# Fitting an antibody Fv to a KTSC domain-containing protein

This site posed a mixed chemical problem: arginines and aspartates lay among nonpolar side chains and exposed backbone, so a binder had to combine close packing with well-placed polar groups. The target was a KTSC domain-containing protein from Pseudomonadota. All structures and binding effects here were computed, not measured.

Target sequence: MMQAEATMWCDLIQTLGKSMDMIRVTSSAISAIGYDPASMRMKIQFVQGHTYDFCGVPSHVFQGLRDAGSQGRYYNDHIRDRYQC

Starting Fv: VH: DVQLQESGPSLVKPSQTLSLTCSVTGDSVASKNWSWIRKFPGNRLEYMGFVAADGSAGYNPSLKSRISITRDTSKNQYYLDLNSVTTEDTATYYCANYSLTYWGQGTLVTVSA VL: DIVLTQSPATLSVTPGNSVSLSCRASQSVEKYLHWYQQKSHESPRLLIKYATESVSGIPSRFSGSGSGTDFTLSINSVETEDFGMYFCQQSYNPIKTFGGGTKLEIK

Predicted starting complex, target first:
Amino acid sequence: MMQAEATMWCDLIQTLGKSMDMIRVTSSAISAIGYDPASMRMKIQFVQGHTYDFCGVPSHVFQGLRDAGSQGRYYNDHIRDRYQC
Amino acid sequence: DVQLQESGPSLVKPSQTLSLTCSVTGDSVASKNWSWIRKFPGNRLEYMGFVAADGSAGYNPSLKSRISITRDTSKNQYYLDLNSVTTEDTATYYCANYSLTYWGQGTLVTVSA
Amino acid sequence: DIVLTQSPATLSVTPGNSVSLSCRASQSVEKYLHWYQQKSHESPRLLIKYATESVSGIPSRFSGSGSGTDFTLSINSVETEDFGMYFCQQSYNPIKTFGGGTKLEIK
Repeated sequence: MMQAEATMWCDLIQTLGKSMDMIRVTSSAISAIGYDPASMRMKIQFVQGHTYDFCGVPSHVFQGLRDAGSQGRYYNDHIRDRYQC
Repeated sequence: DVQLQESGPSLVKPSQTLSLTCSVTGDSVASKNWSWIRKFPGNRLEYMGFVAADGSAGYNPSLKSRISITRDTSKNQYYLDLNSVTTEDTATYYCANYSLTYWGQGTLVTVSA
Repeated sequence: DIVLTQSPATLSVTPGNSVSLSCRASQSVEKYLHWYQQKSHESPRLLIKYATESVSGIPSRFSGSGSGTDFTLSINSVETEDFGMYFCQQSYNPIKTFGGGTKLEIK
């Protein structure tokens, strides 16, 4: 197994515009969430709507959303109207 | 309506620390990310860094050893400290929100002996 | 570092004519490219966001196109108030960068 080939695959994925990994959540309002710590971008997919982008999001805000007892409440309290791109 | 206003000295001597304040009205420093930008003579813009809603900061790598961006949420202000300045730090300094949609008026800082 | 290269450095134009300004990114910034105007003694003014989206209060003669690495700001029928500096800016990374600018001046 060659390190050069593994590095090339990683570079190709990044060059081709890798997708953010999404985590499904059990919420009546939110179906999935995702975060990229390098770019500080977060995506939230709502059950009845499209996926929305959030920018400049500290990692602990994403972790709080992921670990919240209520993702919908956490969104309204900590994210809504705060991290516009 | 978000408004930002820079304040601080207009003249700083070489080797000293440049310290500026941004006062914010119409929004909360504590809950959002806030930026510092500068414009050099010759019309070159440089993004200096930001303070995040959690109080952490991100800095332009070219300034990392000399820059500090902090905040005081009780005053709704955030600050720029740039250490060990030289004449090459002469610029107009702007505060702005993170998305760079609202800008202060800018303050010219001259570094001269 | 994401480098934004603007061309030309200077554009001389007679009012009423149309112009296009170029911004090229050293790597893909997707749609996260924005255009600003800055006149003497003023703060930068956002003209176009996310490569192509209009901004409230900006005249419709300003438009943007492109994605990824190649971006264009178009000004249809340049007016005398449009002369000044134009900058592109990427927000793909949390540490933003600006292009070197294009000066639009009267011919």

HC and LC denote the binder's heavy and light chains, each numbered sequentially rather than by an antibody scheme. Each mutant was made from, and compared with, the best design so far, called the reference.

## 1. LC Pro94

Swapping LC proline 94 to glutamine weakened the predicted interaction. The proline had packed against target Ser39 and Met40. The mutant could not be placed reliably, but a long polar side chain may have fitted that spot poorly.

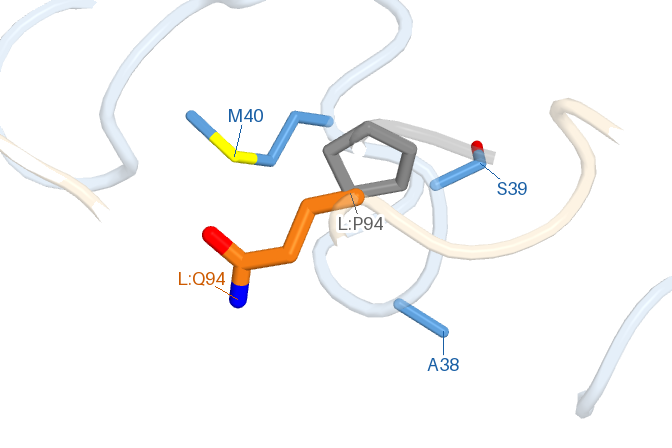
LC proline 94 to glutamine near target Ser39 and Met40, with the old side chain gray, the new one orange and target residues blue. Throughout, dashed lines are the polar contacts of just the one model drawn; the text counts only contacts that most of the models share.

## 2. HC Tyr98

Given HC tyrosine 98 to histidine, the model expected diminished binding. The tyrosine had rested on target Cys55 and Gly56. A smaller, more polar ring perhaps covered them less well, though its placement was uncertain.

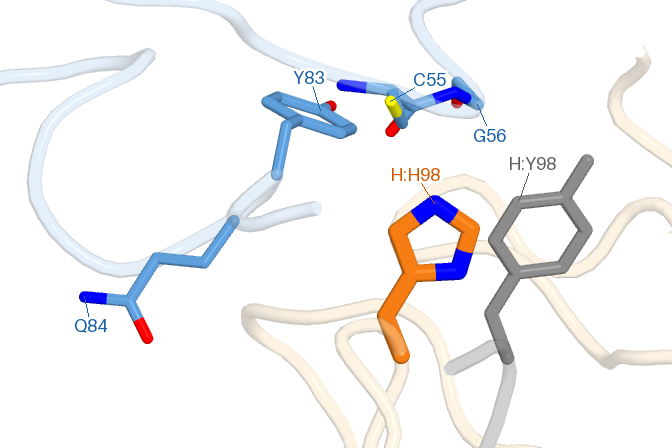
HC tyrosine 98 to histidine near target Cys55 and Gly56.

## 3. HC Tyr98

With HC tyrosine 98 to phenylalanine, the binder was predicted to bind about as avidly as the reference. No dependable structure emerged, but the tie suggested that the ring mattered more than the hydroxyl against target Cys55 and Gly56. The tyrosine stayed.

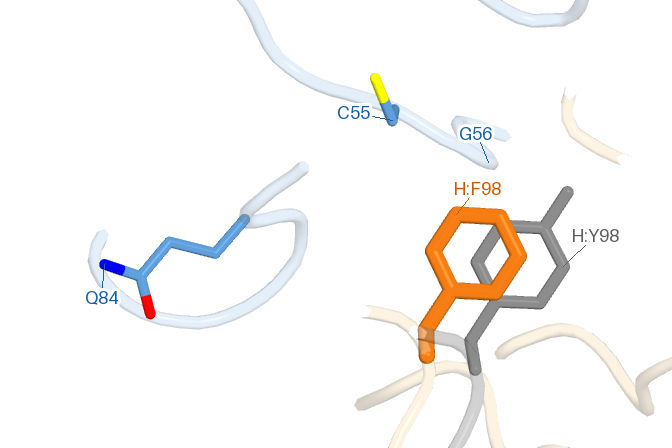
HC tyrosine 98 to phenylalanine near target Cys55 and Gly56.

## 4. HC Phe50 and LC Tyr32

Carrying HC phenylalanine 50 to leucine and LC tyrosine 32 to glutamate, the binder was expected to bind less readily. Phe50 had packed on target Met40, while Tyr32 had both leaned on and hydrogen-bonded to target Arg41. Glutamate could in principle pair with arginine, but the pose was unresolved and neither swap could be singled out.

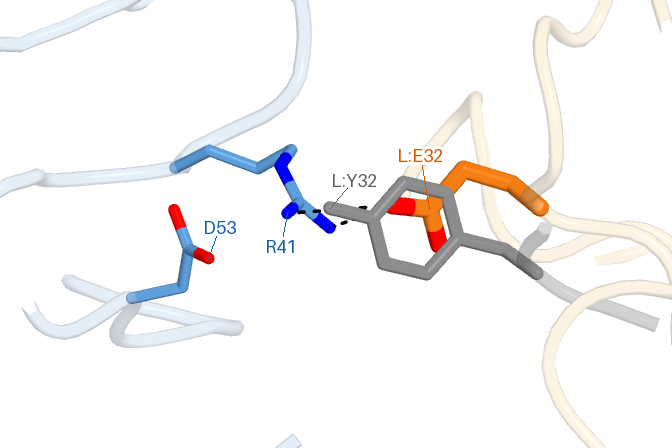
LC tyrosine 32 to glutamate near target Arg41 and Asp53.

## 5. HC Ser99 and LC Tyr50

Swapping HC serine 99 to arginine and LC tyrosine 50 to lysine left the predicted strength about level, so neither was kept. Ser99 had only grazed target Gln84 and Cys85, whereas Tyr50 had packed on Cys85 and hydrogen-bonded to its backbone. Without a trustworthy pose, two neutral swaps could not be distinguished from a gain offsetting a loss.

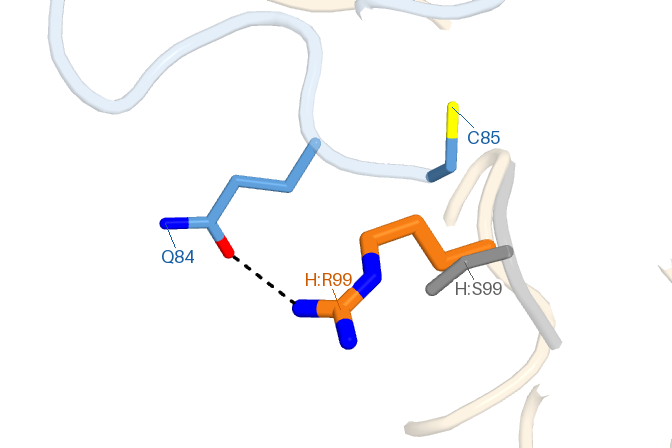
HC serine 99 to arginine near target Gln84 and Cys85.

## 6. HC Asn33 and Tyr98

For HC asparagine 33 to valine with HC tyrosine 98 to leucine, the model expected poorer binding. Both original residues had engaged target Gly56, Asn33 through a hydrogen bond to its backbone and Tyr98 through packing. Valine's side chain cannot make that bond and leucine lacks a flat ring. Either might have mattered, and the mutant's contacts were uncertain.

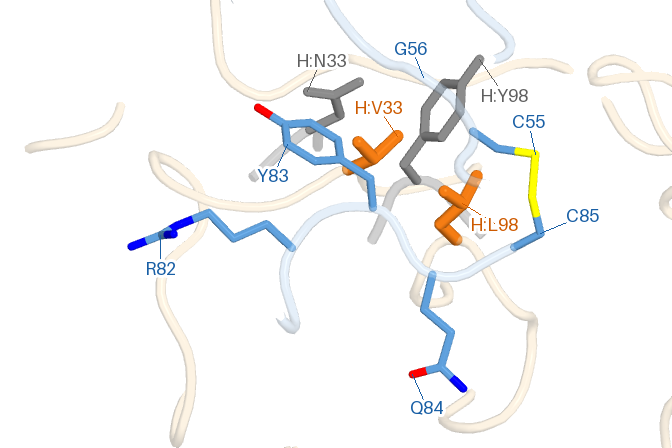
HC asparagine 33 to valine and tyrosine 98 to leucine near target Cys55, Gly56 and Tyr83.

## 7. HC Phe50

With HC phenylalanine 50 to leucine alone, the binder was predicted to bind less avidly. Although no firm pose resulted, this suggested that target Met40 preferred an aromatic face, a common partner for methionine sulfur, to a branched aliphatic group.

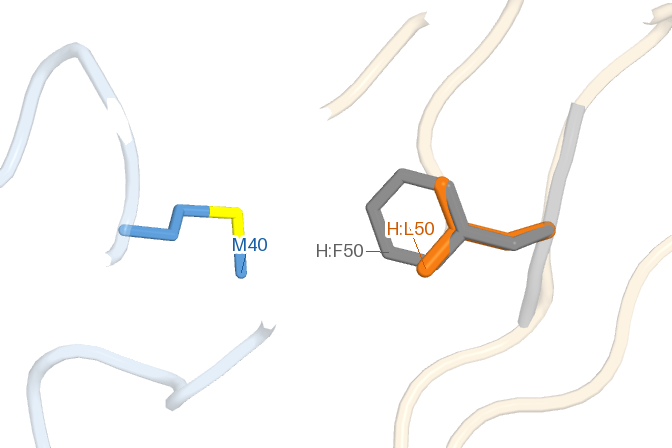
HC phenylalanine 50 to leucine near target Met40, with the mutant laid onto the earlier design's pose.

## 8. HC Asp54

Bearing HC aspartate 54 to serine, the binder was expected to engage the target less readily. The aspartate had packed against target Pro58 and His60 and hydrogen-bonded to the histidine. Serine, shorter and uncharged, may have fallen short of them, though no reliable structure showed this.

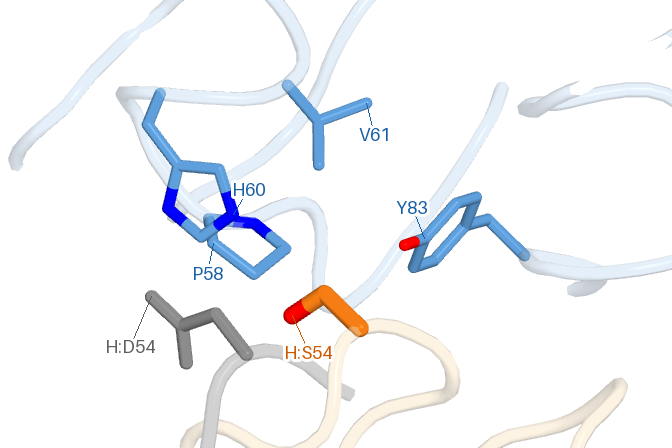
HC aspartate 54 to serine near target Pro58, His60 and Val61.

## 9. HC Ser31 and Lys32

Swapping HC serine 31 to aspartate and HC lysine 32 to glycine cost predicted strength. Both residues had packed on target Arg82. The new negative charge might not have made up for deleting a long side chain and loosening the loop, but the pose was uncertain and the swaps were never separated.

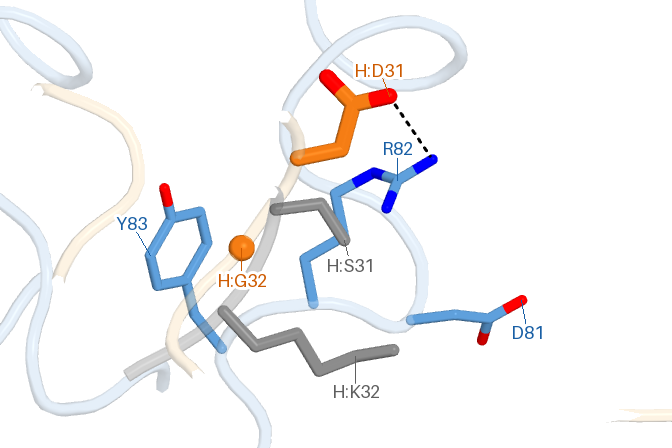
HC serine 31 to aspartate and lysine 32 to glycine near target Asp81 and Arg82.

## 10. HC Tyr98 and LC Tyr32

Given HC tyrosine 98 to tryptophan and LC tyrosine 32 to aspartate, the model expected reduced binding. The pair put a larger ring where Tyr98 had met target Cys55 and Gly56, and removed the ring on target Arg41. The mutant could not be positioned with confidence, leaving the cause open.

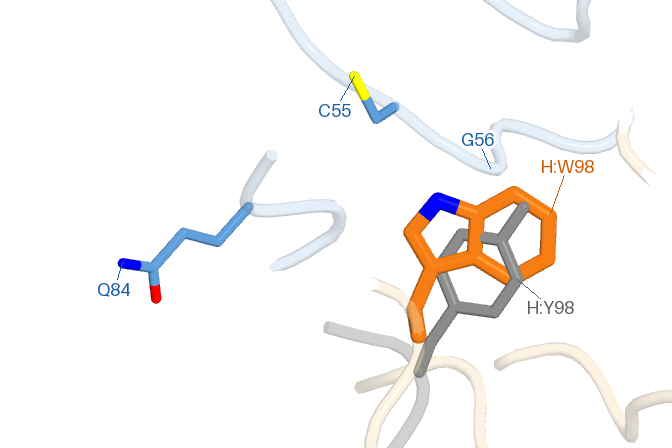
HC tyrosine 98 to tryptophan near target Cys55 and Gly56.

## 11. LC Ser91 and Pro94

With LC serine 91 to glycine and LC proline 94 to alanine, the binder was predicted to bind far more avidly, and it became the reference. Ser91's backbone hydrogen bond to target Arg41 disappeared, and Gly91 only brushed target Cys55 and Cys85. Ala94 kept the packing on target Met40.

LC Tyr32 gave up its packing on Arg41, settled against target Asp53 and Cys85, and hydrogen-bonded to Asp53. Smaller, less constrained residues may have let the light chain seat better, though the credit belonged to the pair.

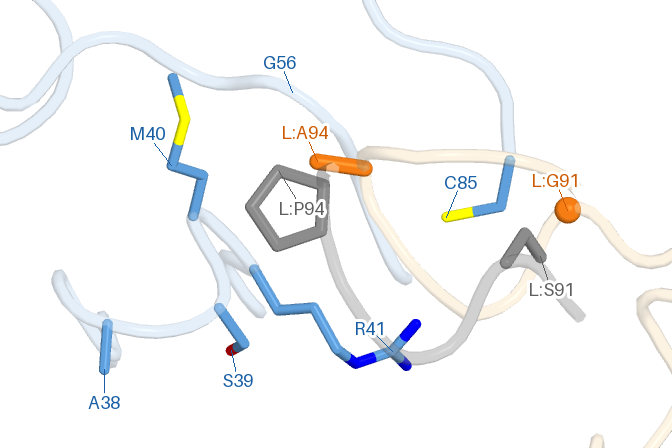
LC serine 91 to glycine and proline 94 to alanine near target Ser39, Met40, Arg41 and Cys85.

## 12. LC Glu30 and Lys96

Carrying LC glutamate 30 to tyrosine and LC lysine 96 to threonine, the binder was expected to bind less readily. Glu30 had sat near the like charge of target Asp53, and Lys96 had skimmed target Gln84 and Cys85. The pose shifted: Tyr30 packed on target Gly17 and Lys18, and Thr96 made no lasting contact.

HC Lys32, Asn33 and Asp54 lost their packing on target Arg82, Tyr83 and His60, respectively. Those losses apparently outweighed the new contacts and any relief of repulsion.

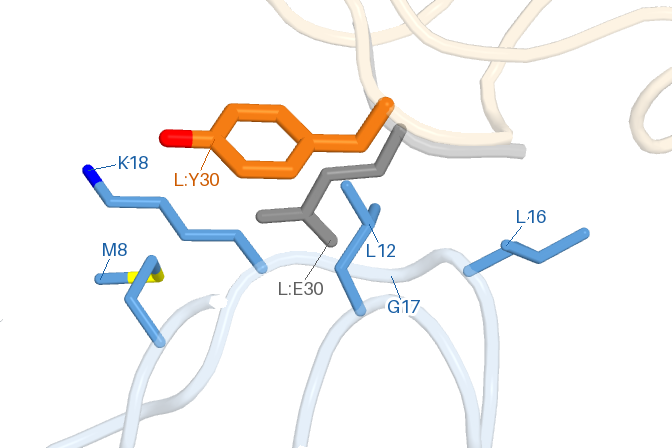
LC glutamate 30 to tyrosine near target Gly17 and Lys18, with the old binder laid onto the new pose.

## 13. HC Lys32

Swapping HC lysine 32 to arginine greatly strengthened the predicted interaction and set a new reference. Where lysine had packed on target Arg82, arginine hydrogen-bonded to the backbone of target Asp81, probably helped by the reach and multiple donors of its guanidinium. HC Ala52, Ala53 and Asp54 gained packing on target Pro58, Arg82 and Val61, respectively, although LC His34 lost a hydrogen bond to the backbone of target Cys85.

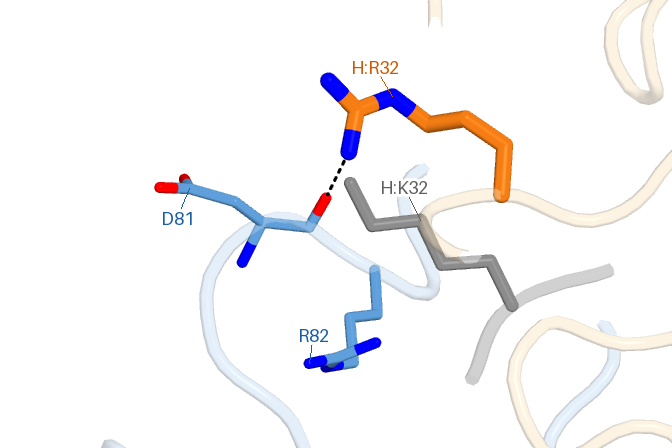
HC lysine 32 to arginine near target Asp81 and Arg82.

## 14. HC Ala30

Given HC alanine 30 to leucine, the model expected essentially unaltered binding, and alanine stayed. Both residues hydrogen-bonded to target Arg82 through their own backbone, so the larger side chain seemingly had nothing to add.

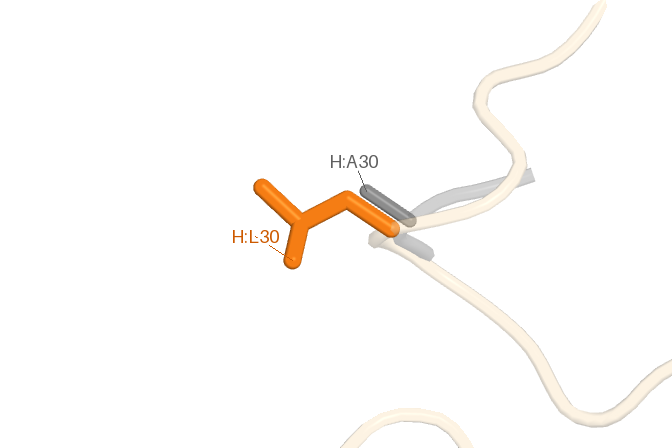
HC alanine 30 to leucine, with no target residue close enough to be drawn.

## 15. HC Tyr98 and LC Ala94

With HC tyrosine 98 to phenylalanine and LC alanine 94 to serine, the binder was predicted to bind less avidly. Phe98 still covered target Cys55 and Gly56. Ser94 kept Ala94's backbone-to-backbone hydrogen bond with target Ser39 and added bonds to the backbone of Ser39 and Gly56, but lost the packing on target Met40.

Phenylalanine's earlier neutrality cast suspicion on the serine without proving it responsible. Its new bonds may not have repaid the cost of burying a hydroxyl.

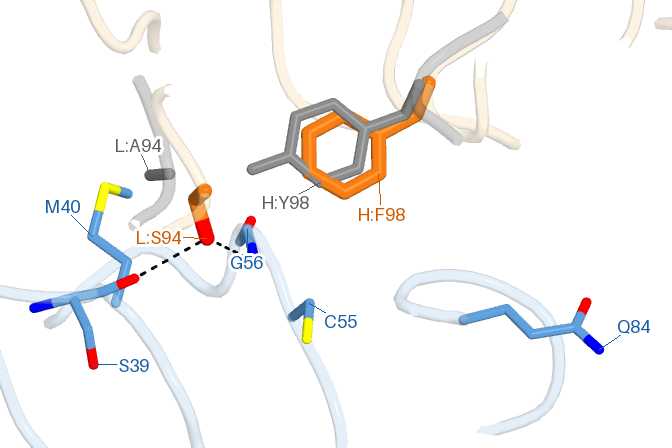
LC alanine 94 to serine and HC tyrosine 98 to phenylalanine near target Ser39, Met40, Cys55 and Gly56.

## 16. HC Ser99

Bearing HC serine 99 to arginine alone, the binder was expected to bind more readily, and it became the reference. Serine had scarcely reached target Cys85, whereas arginine packed along target Gln84 and Cys85 and hydrogen-bonded to Gln84. The tie in mutant 5 might therefore have reflected a cost from LC Lys50, or simply the different background.

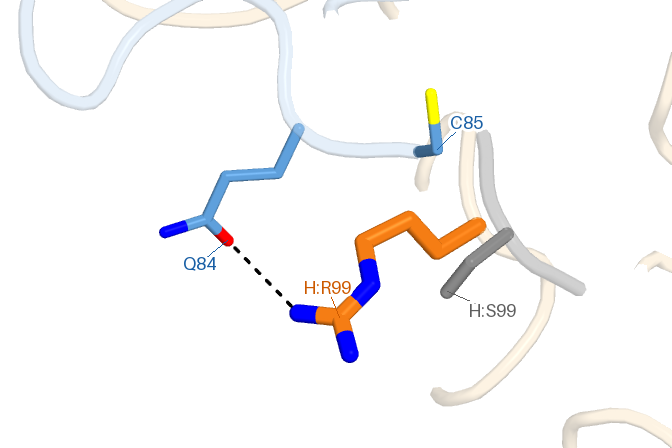
HC serine 99 to arginine near target Gln84 and Cys85.

## 17. HC Ala53 and Tyr98

Swapping HC alanine 53 to leucine and HC tyrosine 98 to tryptophan sharply weakened the predicted interaction. Leu53 kept target Tyr83 but lost Arg82, and Trp98 kept target Gly56 but lost Cys55. HC Ala30's hydrogen bond to Arg82 also vanished, as did the packing of HC Asn33 on Tyr83 and HC Ala52 on target Pro58. Extra bulk at either position may have pried the heavy chain away.

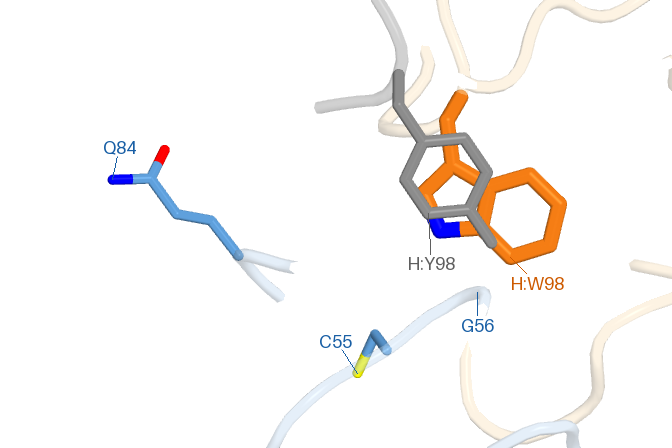
HC tyrosine 98 to tryptophan near target Cys55 and Gly56.

## What the target wanted

The best design was mutant 16, which carried LC Gly91, LC Ala94, HC Arg32 and HC Arg99. It was predicted to bind far better than the starting Fv, with a confidently modelled interface.

Its sequence: VH: DVQLQESGPSLVKPSQTLSLTCSVTGDSVASRNWSWIRKFPGNRLEYMGFVAADGSAGYNPSLKSRISITRDTSKNQYYLDLNSVTTEDTATYYCANYRLTYWGQGTLVTVSA VL: DIVLTQSPATLSVTPGNSVSLSCRASQSVEKYLHWYQQKSHESPRLLIKYATESVSGIPSRFSGSGSGTDFTLSINSVETEDFGMYFCQQGYNAIKTFGGGTKLEIK

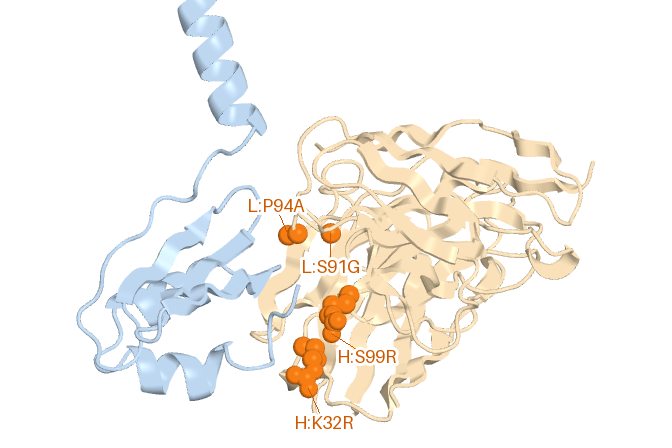
The whole final complex, with the target pale blue, the binder pale orange and side chains that differ from the start as orange spheres.

The predictions favored arginines at HC 32 and 99, reaching the target's Asp81 backbone and Gln84. They also favored aromatic rings: phenylalanine at HC 50 on target Met40, and tyrosine or phenylalanine at HC 98 on target Cys55 and Gly56. Glycine at LC 91 and alanine at LC 94 were favored as a pair, with the alanine meeting target Ser39 and Met40.

HC Asp54, beside target Pro58 and Val61, was preferred to serine. HC Asn33 on the target's Gly56 backbone, HC Ala53 on target Arg82 and Tyr83, and LC Tyr32 among target Arg41, Asp53 and Cys85 also carried the interface, though they were changed only in pairs.

The predictions disfavored glutamine at LC 94, leucine at HC 50 and histidine at HC 98. Paired swaps argued more tentatively against acids at LC 32, serine at LC 94, tyrosine at LC 30 and added bulk at HC 53 or 98.